# Swapping nanobody residues against a RidA family protein

The target was a RidA family protein from an unclassified Ramlibacter, and its sequence may represent a single domain. The site lay along the target helix carrying Arg56, Arg57, Asp60, Gln63, Met64 and Gln67, and extended to a patch around Leu73, Asp99 and Tyr100.

Target sequence: MSIEKIQVGNALDVNKRGTTSVPAAAANGLVYTYGITAIDPQKGGVIAGDIETQTRRVLDNLQMALQAAGSSLSQAVYTTVYLRDIRGDYAGFNKAYDDYFGSNPIPRTVVQAVIRSPDARVQIQIVALQGAGKGGQ

Starting nanobody: EVQLVESGGGLVQAGGSLRLSCAASGSKVSDNLAGWYRQAPGKQRVVVASIFSDGSTAYSNSVKGRFTISRDNAKNTVYLQMNSLKPEDTAVYYCWLFVRGLKNYWGQGTQVTVSS

In silico complex, binder last:
Amino acid sequence: MSIEKIQVGNALDVNKRGTTSVPAAAANGLVYTYGITAIDPQKGGVIAGDIETQTRRVLDNLQMALQAAGSSLSQAVYTTVYLRDIRGDYAGFNKAYDDYFGSNPIPRTVVQAVIRSPDARVQIQIVALQGAGKGGQ
Amino acid sequence: EVQLVESGGGLVQAGGSLRLSCAASGSKVSDNLAGWYRQAPGKQRVVVASIFSDGSTAYSNSVKGRFTISRDNAKNTVYLQMNSLKPEDTAVYYCWLFVRGLKNYWGQGTQVTVSS
């Protein structure tokens, strides 16, 4: 039994506090990602944009983190979604989210939360299967 | 059918430059997340650079300031300009396209060898 800590190789690895999180960890054939926002993987910090723009960036960031772990969004088992303003953003969130998962829906939880980064409209974490699939590496 | 064809690799002396190209067909690079990965002998394939649909870019710490990813939407082509090359940049470089709908596409790779 071992836990593999994952590094992506860009600013997704950078925790604001420097040492308290990793982008993902793998164990027992599963990959667990951190809760990611629409962070700019070059500079850090949340990109400007509406809920659709930020949702697409979050999912692209998650794909990069999962790919570093030998996984992909196509191997996702479950998503947990935190929205800053669920009443205002649910429809726009779903529009962007469904561009990715609409043809392969998986279980999800979508709730409102106070997100640590004040510019973030959305934060998502994923559990996925580890290993090569047709849509992965 | 999405296909990615890399070109531009080769042998270069340290301090030199190369430009890699990745011609895509079957999907628009401008609509998607694209990037370059590399794999050195005996190592895992790791990200080098990425370009998002909005044109913003990101780089690994090892290449930041030396490499530039760009694209030409009219030619549906992604580029990697590699300057100030070092022997540790020696690897097979792979073009990557992540298409919405959860599909990953990879090129066959192009070898870059940097001699000291």

All structures and binding effects described here were computed, not measured. Residues are numbered sequentially along each chain, not by an antibody scheme. Each step was made on, and compared with, the best design so far, called the baseline.

## Step 1: Phe98→Leu

Phe98→Leu, in CDR3, was predicted to destabilize the complex severely. The ring had rested against target Gln63, Leu73 and Tyr100. The variant could not be placed reliably on the target, so the cause remained uncertain, and the swap was dropped.

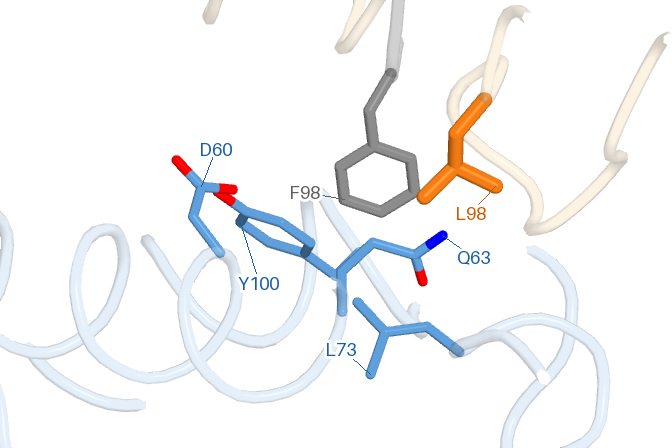
Phe98→Leu, with the old side chain gray, the new one orange, and target Asp60, Gln63, Leu73 and Tyr100 blue. In every panel, a dashed line is a polar contact in that particular model; some don't hold up in repeat predictions, and the text doesn't count them.

## Step 2: Ser56→Gly

Ser56→Gly, in CDR2, was predicted to improve binding and entered the baseline. Serine had hydrogen-bonded to target Arg57, which glycine only grazed, and binder Ala58 lost its packing against target Gln42. These losses did not explain the gain, though glycine may have eased the loop's turn.

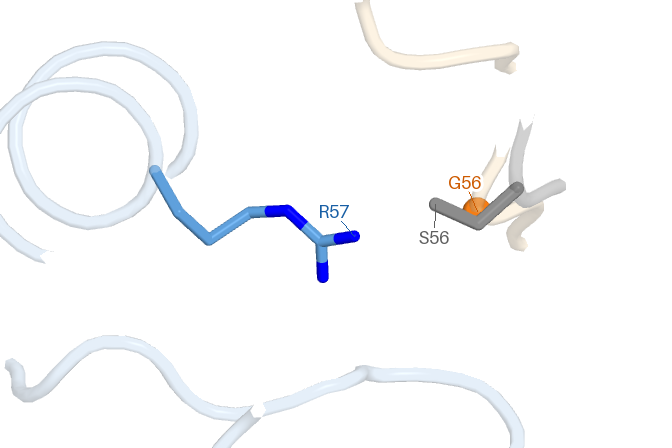
Ser56→Gly beside target Arg57.

## Step 3: Phe52→Leu

The CDR2 swap Phe52→Leu was predicted to be harmful and was discarded. Both side chains met target Pro41, Arg57, Asp60 and Met64, and binder Ser53 even gained hydrogen bonds to that aspartate. Perhaps a flat ring covered this surface better than a branched chain.

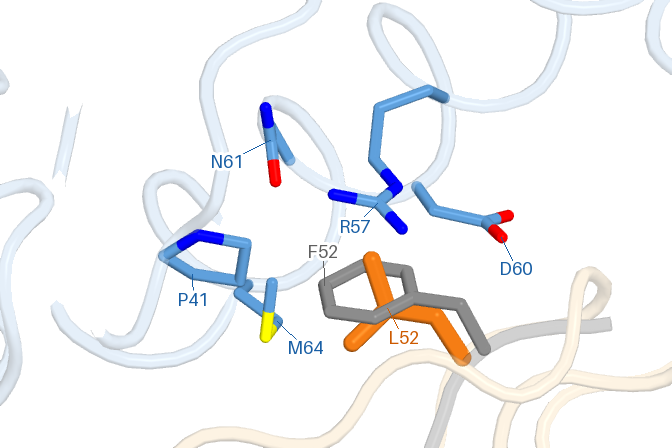
Phe52→Leu with target Pro41, Arg57, Asp60 and Met64.

## Step 4: Lys28→Thr + Phe52→Leu + Thr57→Ala

Together, these swaps were predicted to impair binding, so the baseline stood. Position 28 had no stable target contact either way, and leucine retained the ring's partners. Ala57 gave up threonine's hydrogen bond to target Gln42, while binder Tyr37 lost its bond to target Gln67. Phe52→Leu had been unfavorable alone, leaving the other swaps' effects unresolved.

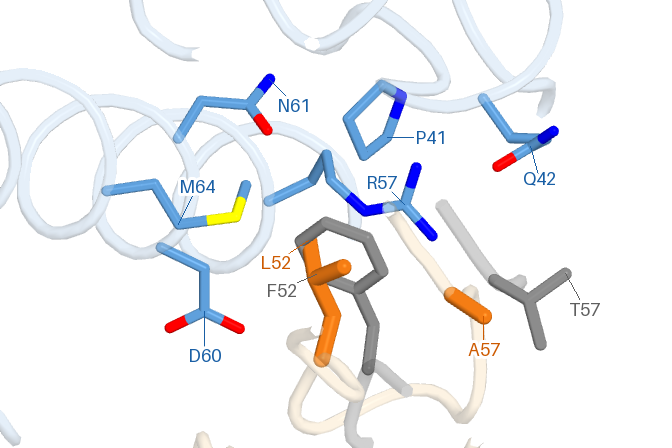
Phe52→Leu + Thr57→Ala with target Pro41, Gln42, Arg57 and Asp60.

## Step 5: Asp54→Trp

Asp54→Trp, in CDR2, was predicted to destabilize the complex greatly and was rejected. Aspartate had formed a salt bridge with target Arg57, whereas tryptophan merely lay against it. Extra bulk apparently could not replace the pairing of opposite charges.

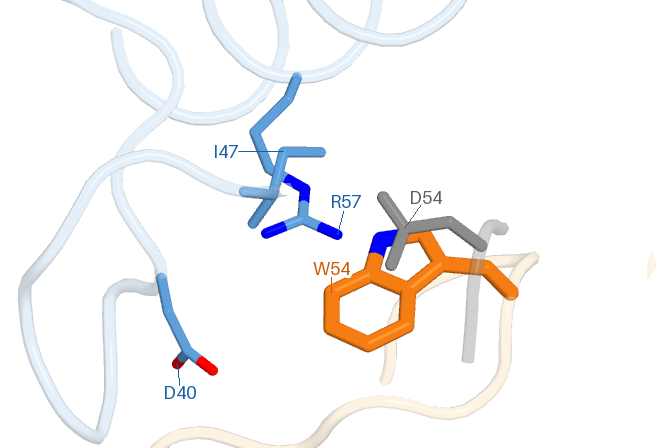
Asp54→Trp near target Asp40, Ile47 and Arg57.

## Step 6: Asn32→Arg

Predicted to be helpful, the CDR1 swap Asn32→Arg was carried forward. Neither residue touched the target consistently, so the benefit may have been indirect. The backbone of binder Ser53 gained a hydrogen bond to target Asp60, and binder Leu33 and Val47 replaced Phe52 against target Met64. Binder Arg100 left the like charge of target Arg56, but also lost contact with target Tyr100.

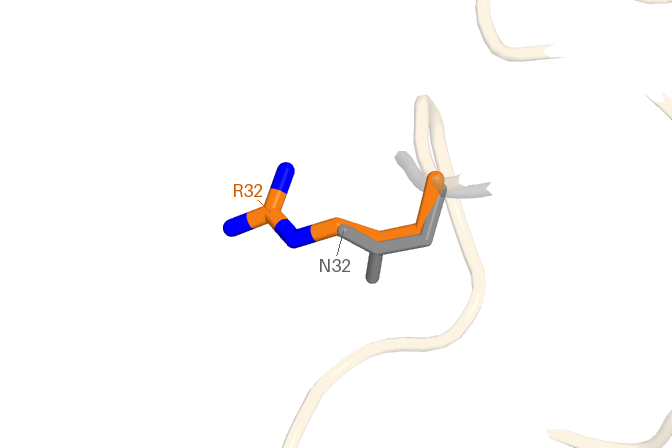
Asn32→Arg, with no target residue near enough to draw.

## Step 7: Tyr59→His + Phe98→Leu + Asn104→Glu

This combination was predicted to stabilize the complex, and all three swaps were kept. The backbone hydrogen bond at position 59 moved from target Gln42 to Asn10. Leu98 retained only target Gln63, and Glu104 traded a hydrogen bond to target Ser72 for glancing contacts.

Elsewhere, binder Arg32 formed a salt bridge with target Asp99, despite nearing the positive target Arg56, against which binder Ser53 now rested. The bridge may have helped, but no single swap could be credited. Phe98→Leu had fared badly alone, suggesting that its effect depended on the surrounding sequence.

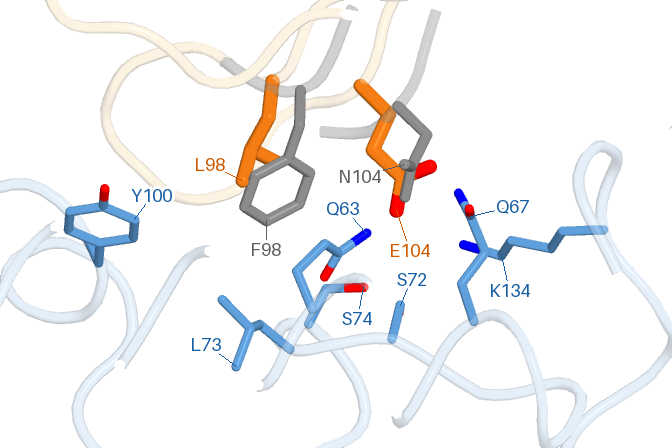
Phe98→Leu + Asn104→Glu among target Gln63, Ser72, Leu73 and Tyr100.

## Step 8: Ser50→Phe + Gly56→Asp + Trp96→Tyr

The three swaps were predicted to impair binding and were set aside. Phe50 reached target Ala11 and Met64, Tyr96 hydrogen-bonded to target Gln63 and Gln67, and Asp56 paired with target Arg57. However, Asp56 also approached the negative target Asp40, and binder Ser53 and Asp54 lost packing. Those costs may have outweighed the new contacts.

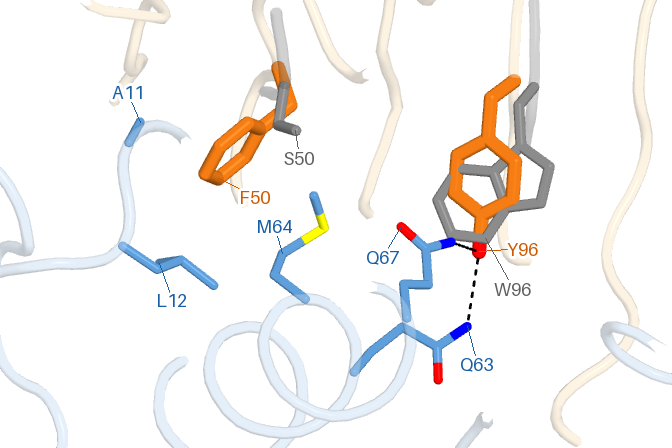
Ser50→Phe + Trp96→Tyr with target Ala11, Gln63, Met64 and Gln67.

## Step 9: Leu33→Tyr + Phe52→Ser + Ser53→Asn

This set was predicted to be very harmful and was dropped. Tyr33 hydrogen-bonded to target Asp60 but lacked leucine's contact with target Met64. Positions 52 and 53 let go of target Arg56, Arg57 and Asp60, and the nanobody shifted. Losing that CDR2 grip was a plausible cause.

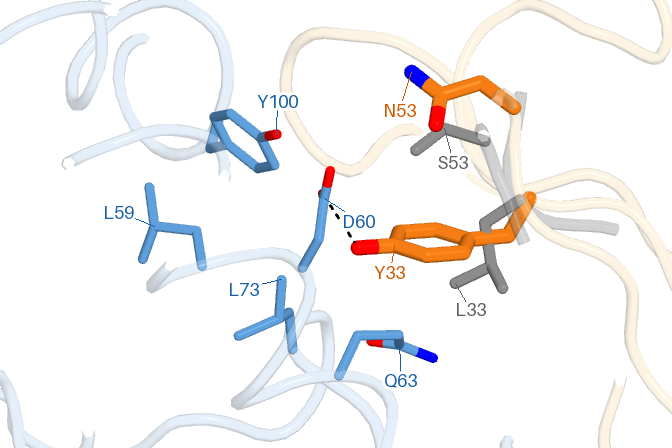
Leu33→Tyr + Ser53→Asn near target Asp60, Gln63 and Tyr100, with the old binder overlaid on the new pose.

## Step 10: Leu102→Met

Leu102→Met, in CDR3, was predicted to be harmless but no better, and leucine stayed. Both residues nestled against target Leu73, Ser74, Tyr100 and Phe101. This largely nonpolar patch seemed to accept either similarly sized hydrophobic chain.

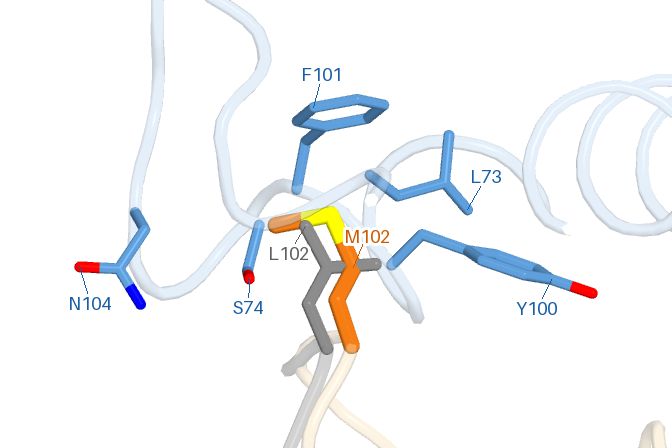
Leu102→Met against target Leu73, Ser74, Tyr100 and Phe101.

## Step 11: Gly101→Phe

Predicted binding hardly changed with Gly101→Phe, which was not adopted. The backbone hydrogen bond from this CDR3 position to target Asp99 survived. The ring added contacts with target Gly102 and Ser103, which probably offered little nonpolar surface to bury.

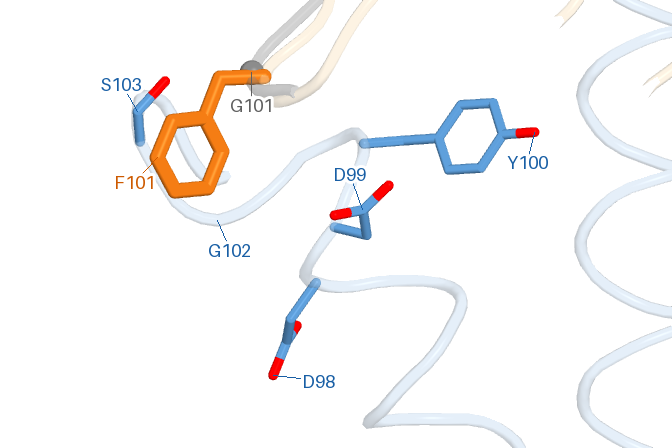
Gly101→Phe beside target Asp99, Gly102 and Ser103.

## Step 12: Phe52→Leu + His59→Tyr + Leu98→Pro

These swaps were predicted to impair binding sharply, and none was kept. Leu52 touched more target residues than the ring had, and Tyr59 returned the backbone bond to target Gln42. Pro98 lost target Gln63, while binder Arg32 lost its bridge to target Asp99. Proline, with no backbone NH, may have distorted CDR3, but its effect was not isolated.

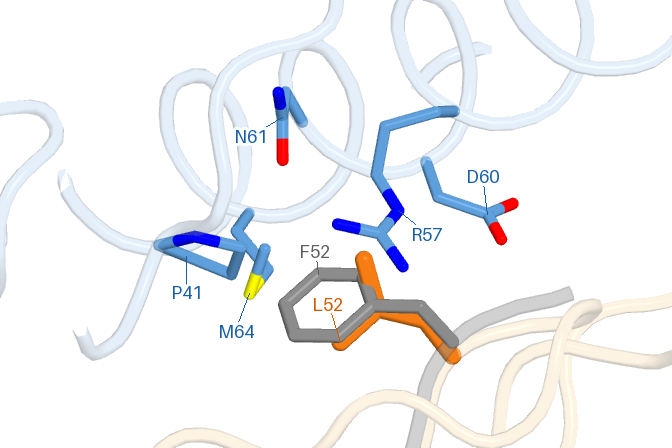
Phe52→Leu among target Pro41, Arg57, Asp60 and Met64.

## Step 13: Ser50→Leu

Ser50→Leu, in CDR2, was predicted to be roughly neutral, leaving the baseline unchanged. Serine had only brushed target Met64, whereas leucine settled against both it and target Leu12. The contacts did not reveal why this added hydrophobic packing brought no gain.

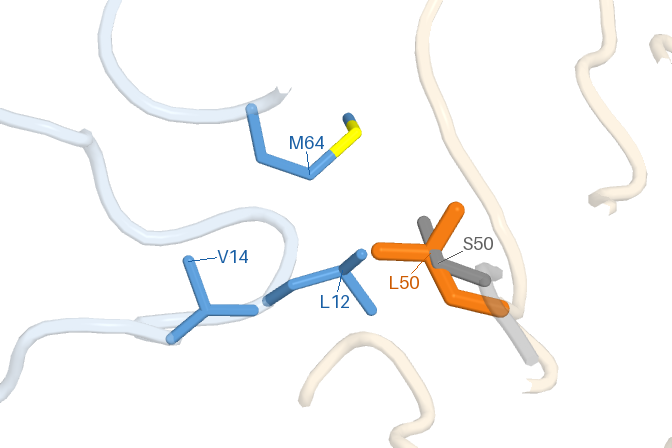
Ser50→Leu with target Leu12, Val14 and Met64.

## Step 14: Arg32→Asn + Leu102→Gly + Glu104→Asp

The trio was predicted to destabilize the complex strongly and was rejected. Asn32 lost the salt bridge to target Asp99. Gly102 made a backbone hydrogen bond to target Tyr100 but had no side chain to cover the hydrophobic patch. Either loss could have outweighed the new bond from Asp104 to target Gln67.

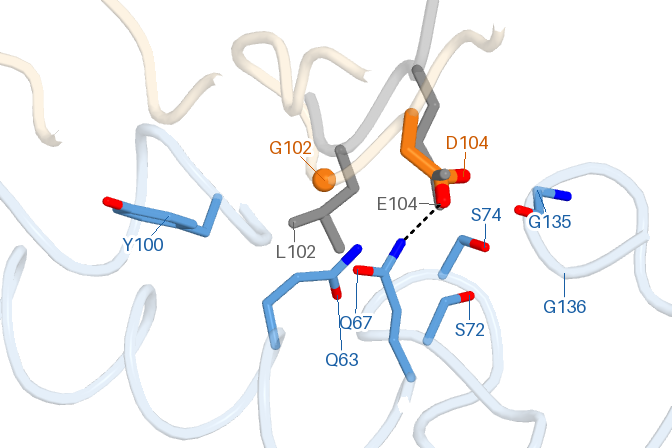
Leu102→Gly + Glu104→Asp near target Gln67, Ser74 and Tyr100.

## Step 15: Ala58→Ser

Ala58→Ser was predicted to make little difference, so alanine remained. Alanine had skimmed target Ala11 and Gln42, and serine sat just as loosely by target Asn10, Pro41 and Gln42. The added hydroxyl apparently found no lasting partner there.

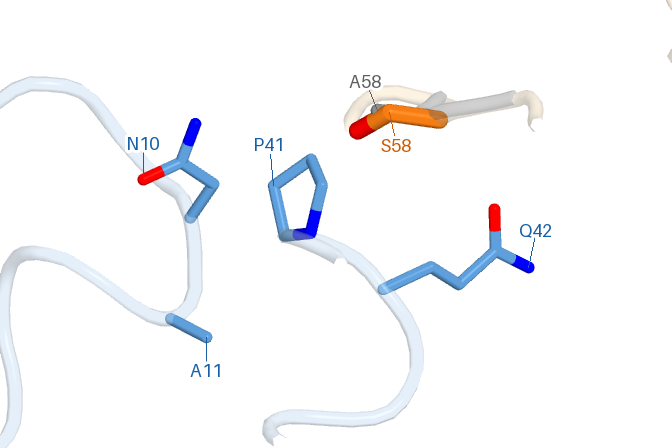
Ala58→Ser beside target Asn10, Ala11, Pro41 and Gln42.

## Step 16: Ser53→Arg

Ser53→Arg was predicted to be highly harmful and was discarded. Serine had hydrogen-bonded to target Asp60 through both backbone and hydroxyl. Arginine lost those bonds and brought a positive charge beside target Arg56, so its size and charge both seemed ill suited here.

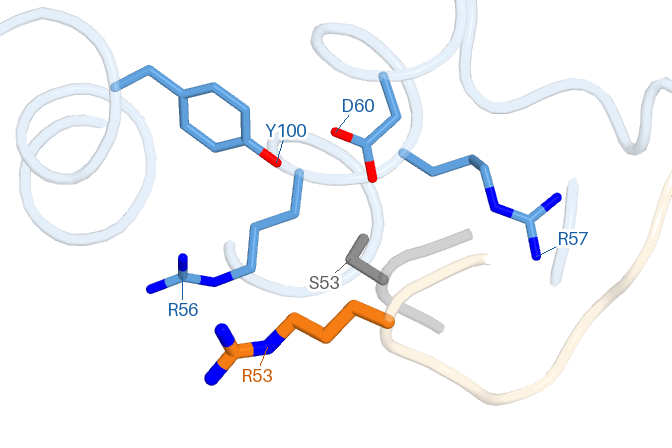
Ser53→Arg with target Arg56, Arg57, Asp60 and Tyr100.

## Step 17: Leu33→Phe + Thr57→Asn + Gly101→Ser

Predicted to impair binding, these swaps were not retained. Phe33 kept leucine's partners, and Asn57 lost only faint contacts. Ser101 gave up the backbone bond to target Asp99, and binder Arg32 lost its bridge to the same residue. A looser hold there may have explained the decline.

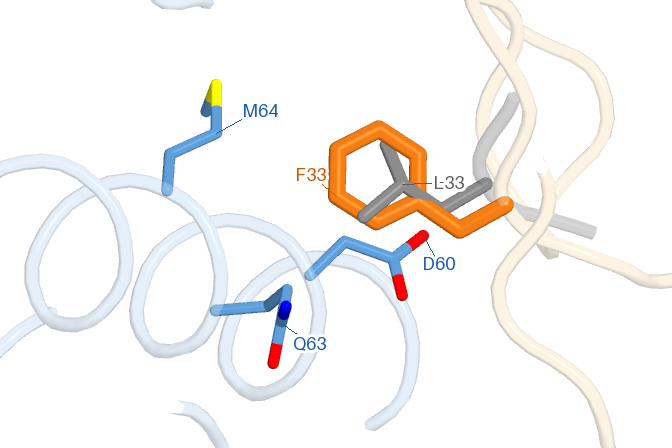
Leu33→Phe against target Asp60, Gln63 and Met64.

## Step 18: His59→Leu

His59→Leu was predicted to leave binding about the same, and histidine stayed. The backbone hydrogen bond switched from target Asn10 to Gln42. Tyrosine, histidine and leucine had each bonded through the main chain, suggesting that this side chain mattered little.

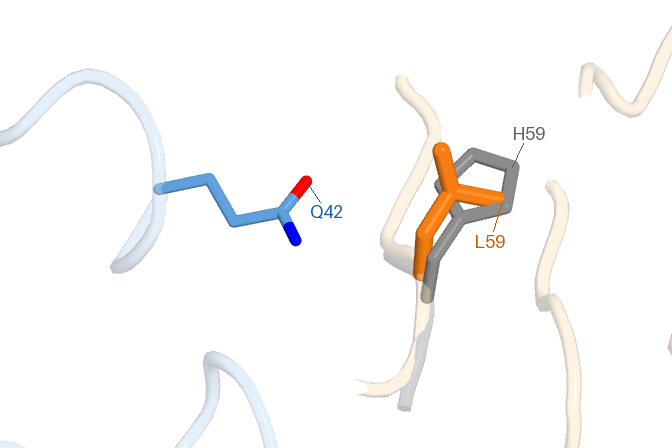
His59→Leu beside target Gln42.

## The resulting design

The best design came from step 7 and carried Asn32→Arg + Ser56→Gly + Tyr59→His + Phe98→Leu + Asn104→Glu. It was predicted to bind far better than the start, with a confidently modelled interface.

Final nanobody: EVQLVESGGGLVQAGGSLRLSCAASGSKVSDRLAGWYRQAPGKQRVVVASIFSDGGTAHSNSVKGRFTISRDNAKNTVYLQMNSLKPEDTAVYYCWLLVRGLKEYWGQGTQVTVSS

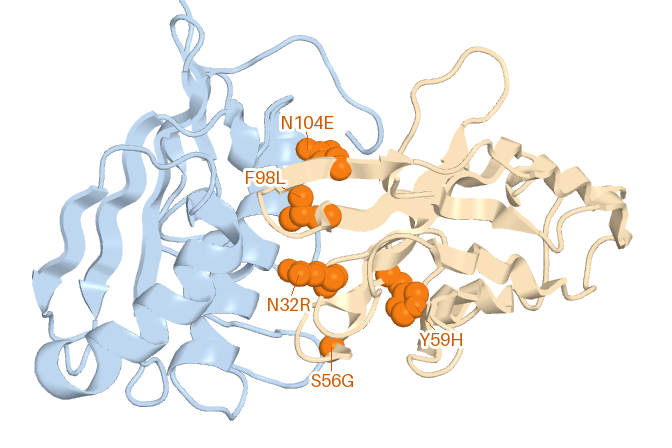
The whole final complex, with the target pale blue, the binder pale orange and the changed side chains as orange spheres.

## What this target wanted

Along the target helix, the predictions favored an aromatic ring at binder position 52, a small hydrogen-bonding serine at 53 facing target Asp60, and a negative charge at 54 facing target Arg57. Glycine was preferred to serine at binder position 56. Binder Leu33, Trp96 and Leu98 supplied packing around target Gln63, while binder Tyr37 bonded to target Gln67.

At the neighboring patch, the favored model held target Asp99 with binder Arg32, Arg100 and the Gly101 backbone. Leucine or methionine at binder position 102 covered target Leu73, Tyr100 and Phe101.

The predictions disfavored binder Leu52, Arg53 and Trp54 individually, and combinations containing Pro98 or Gly102. Extra hydrophobic contact at binder positions 50 or 101 brought no predicted benefit.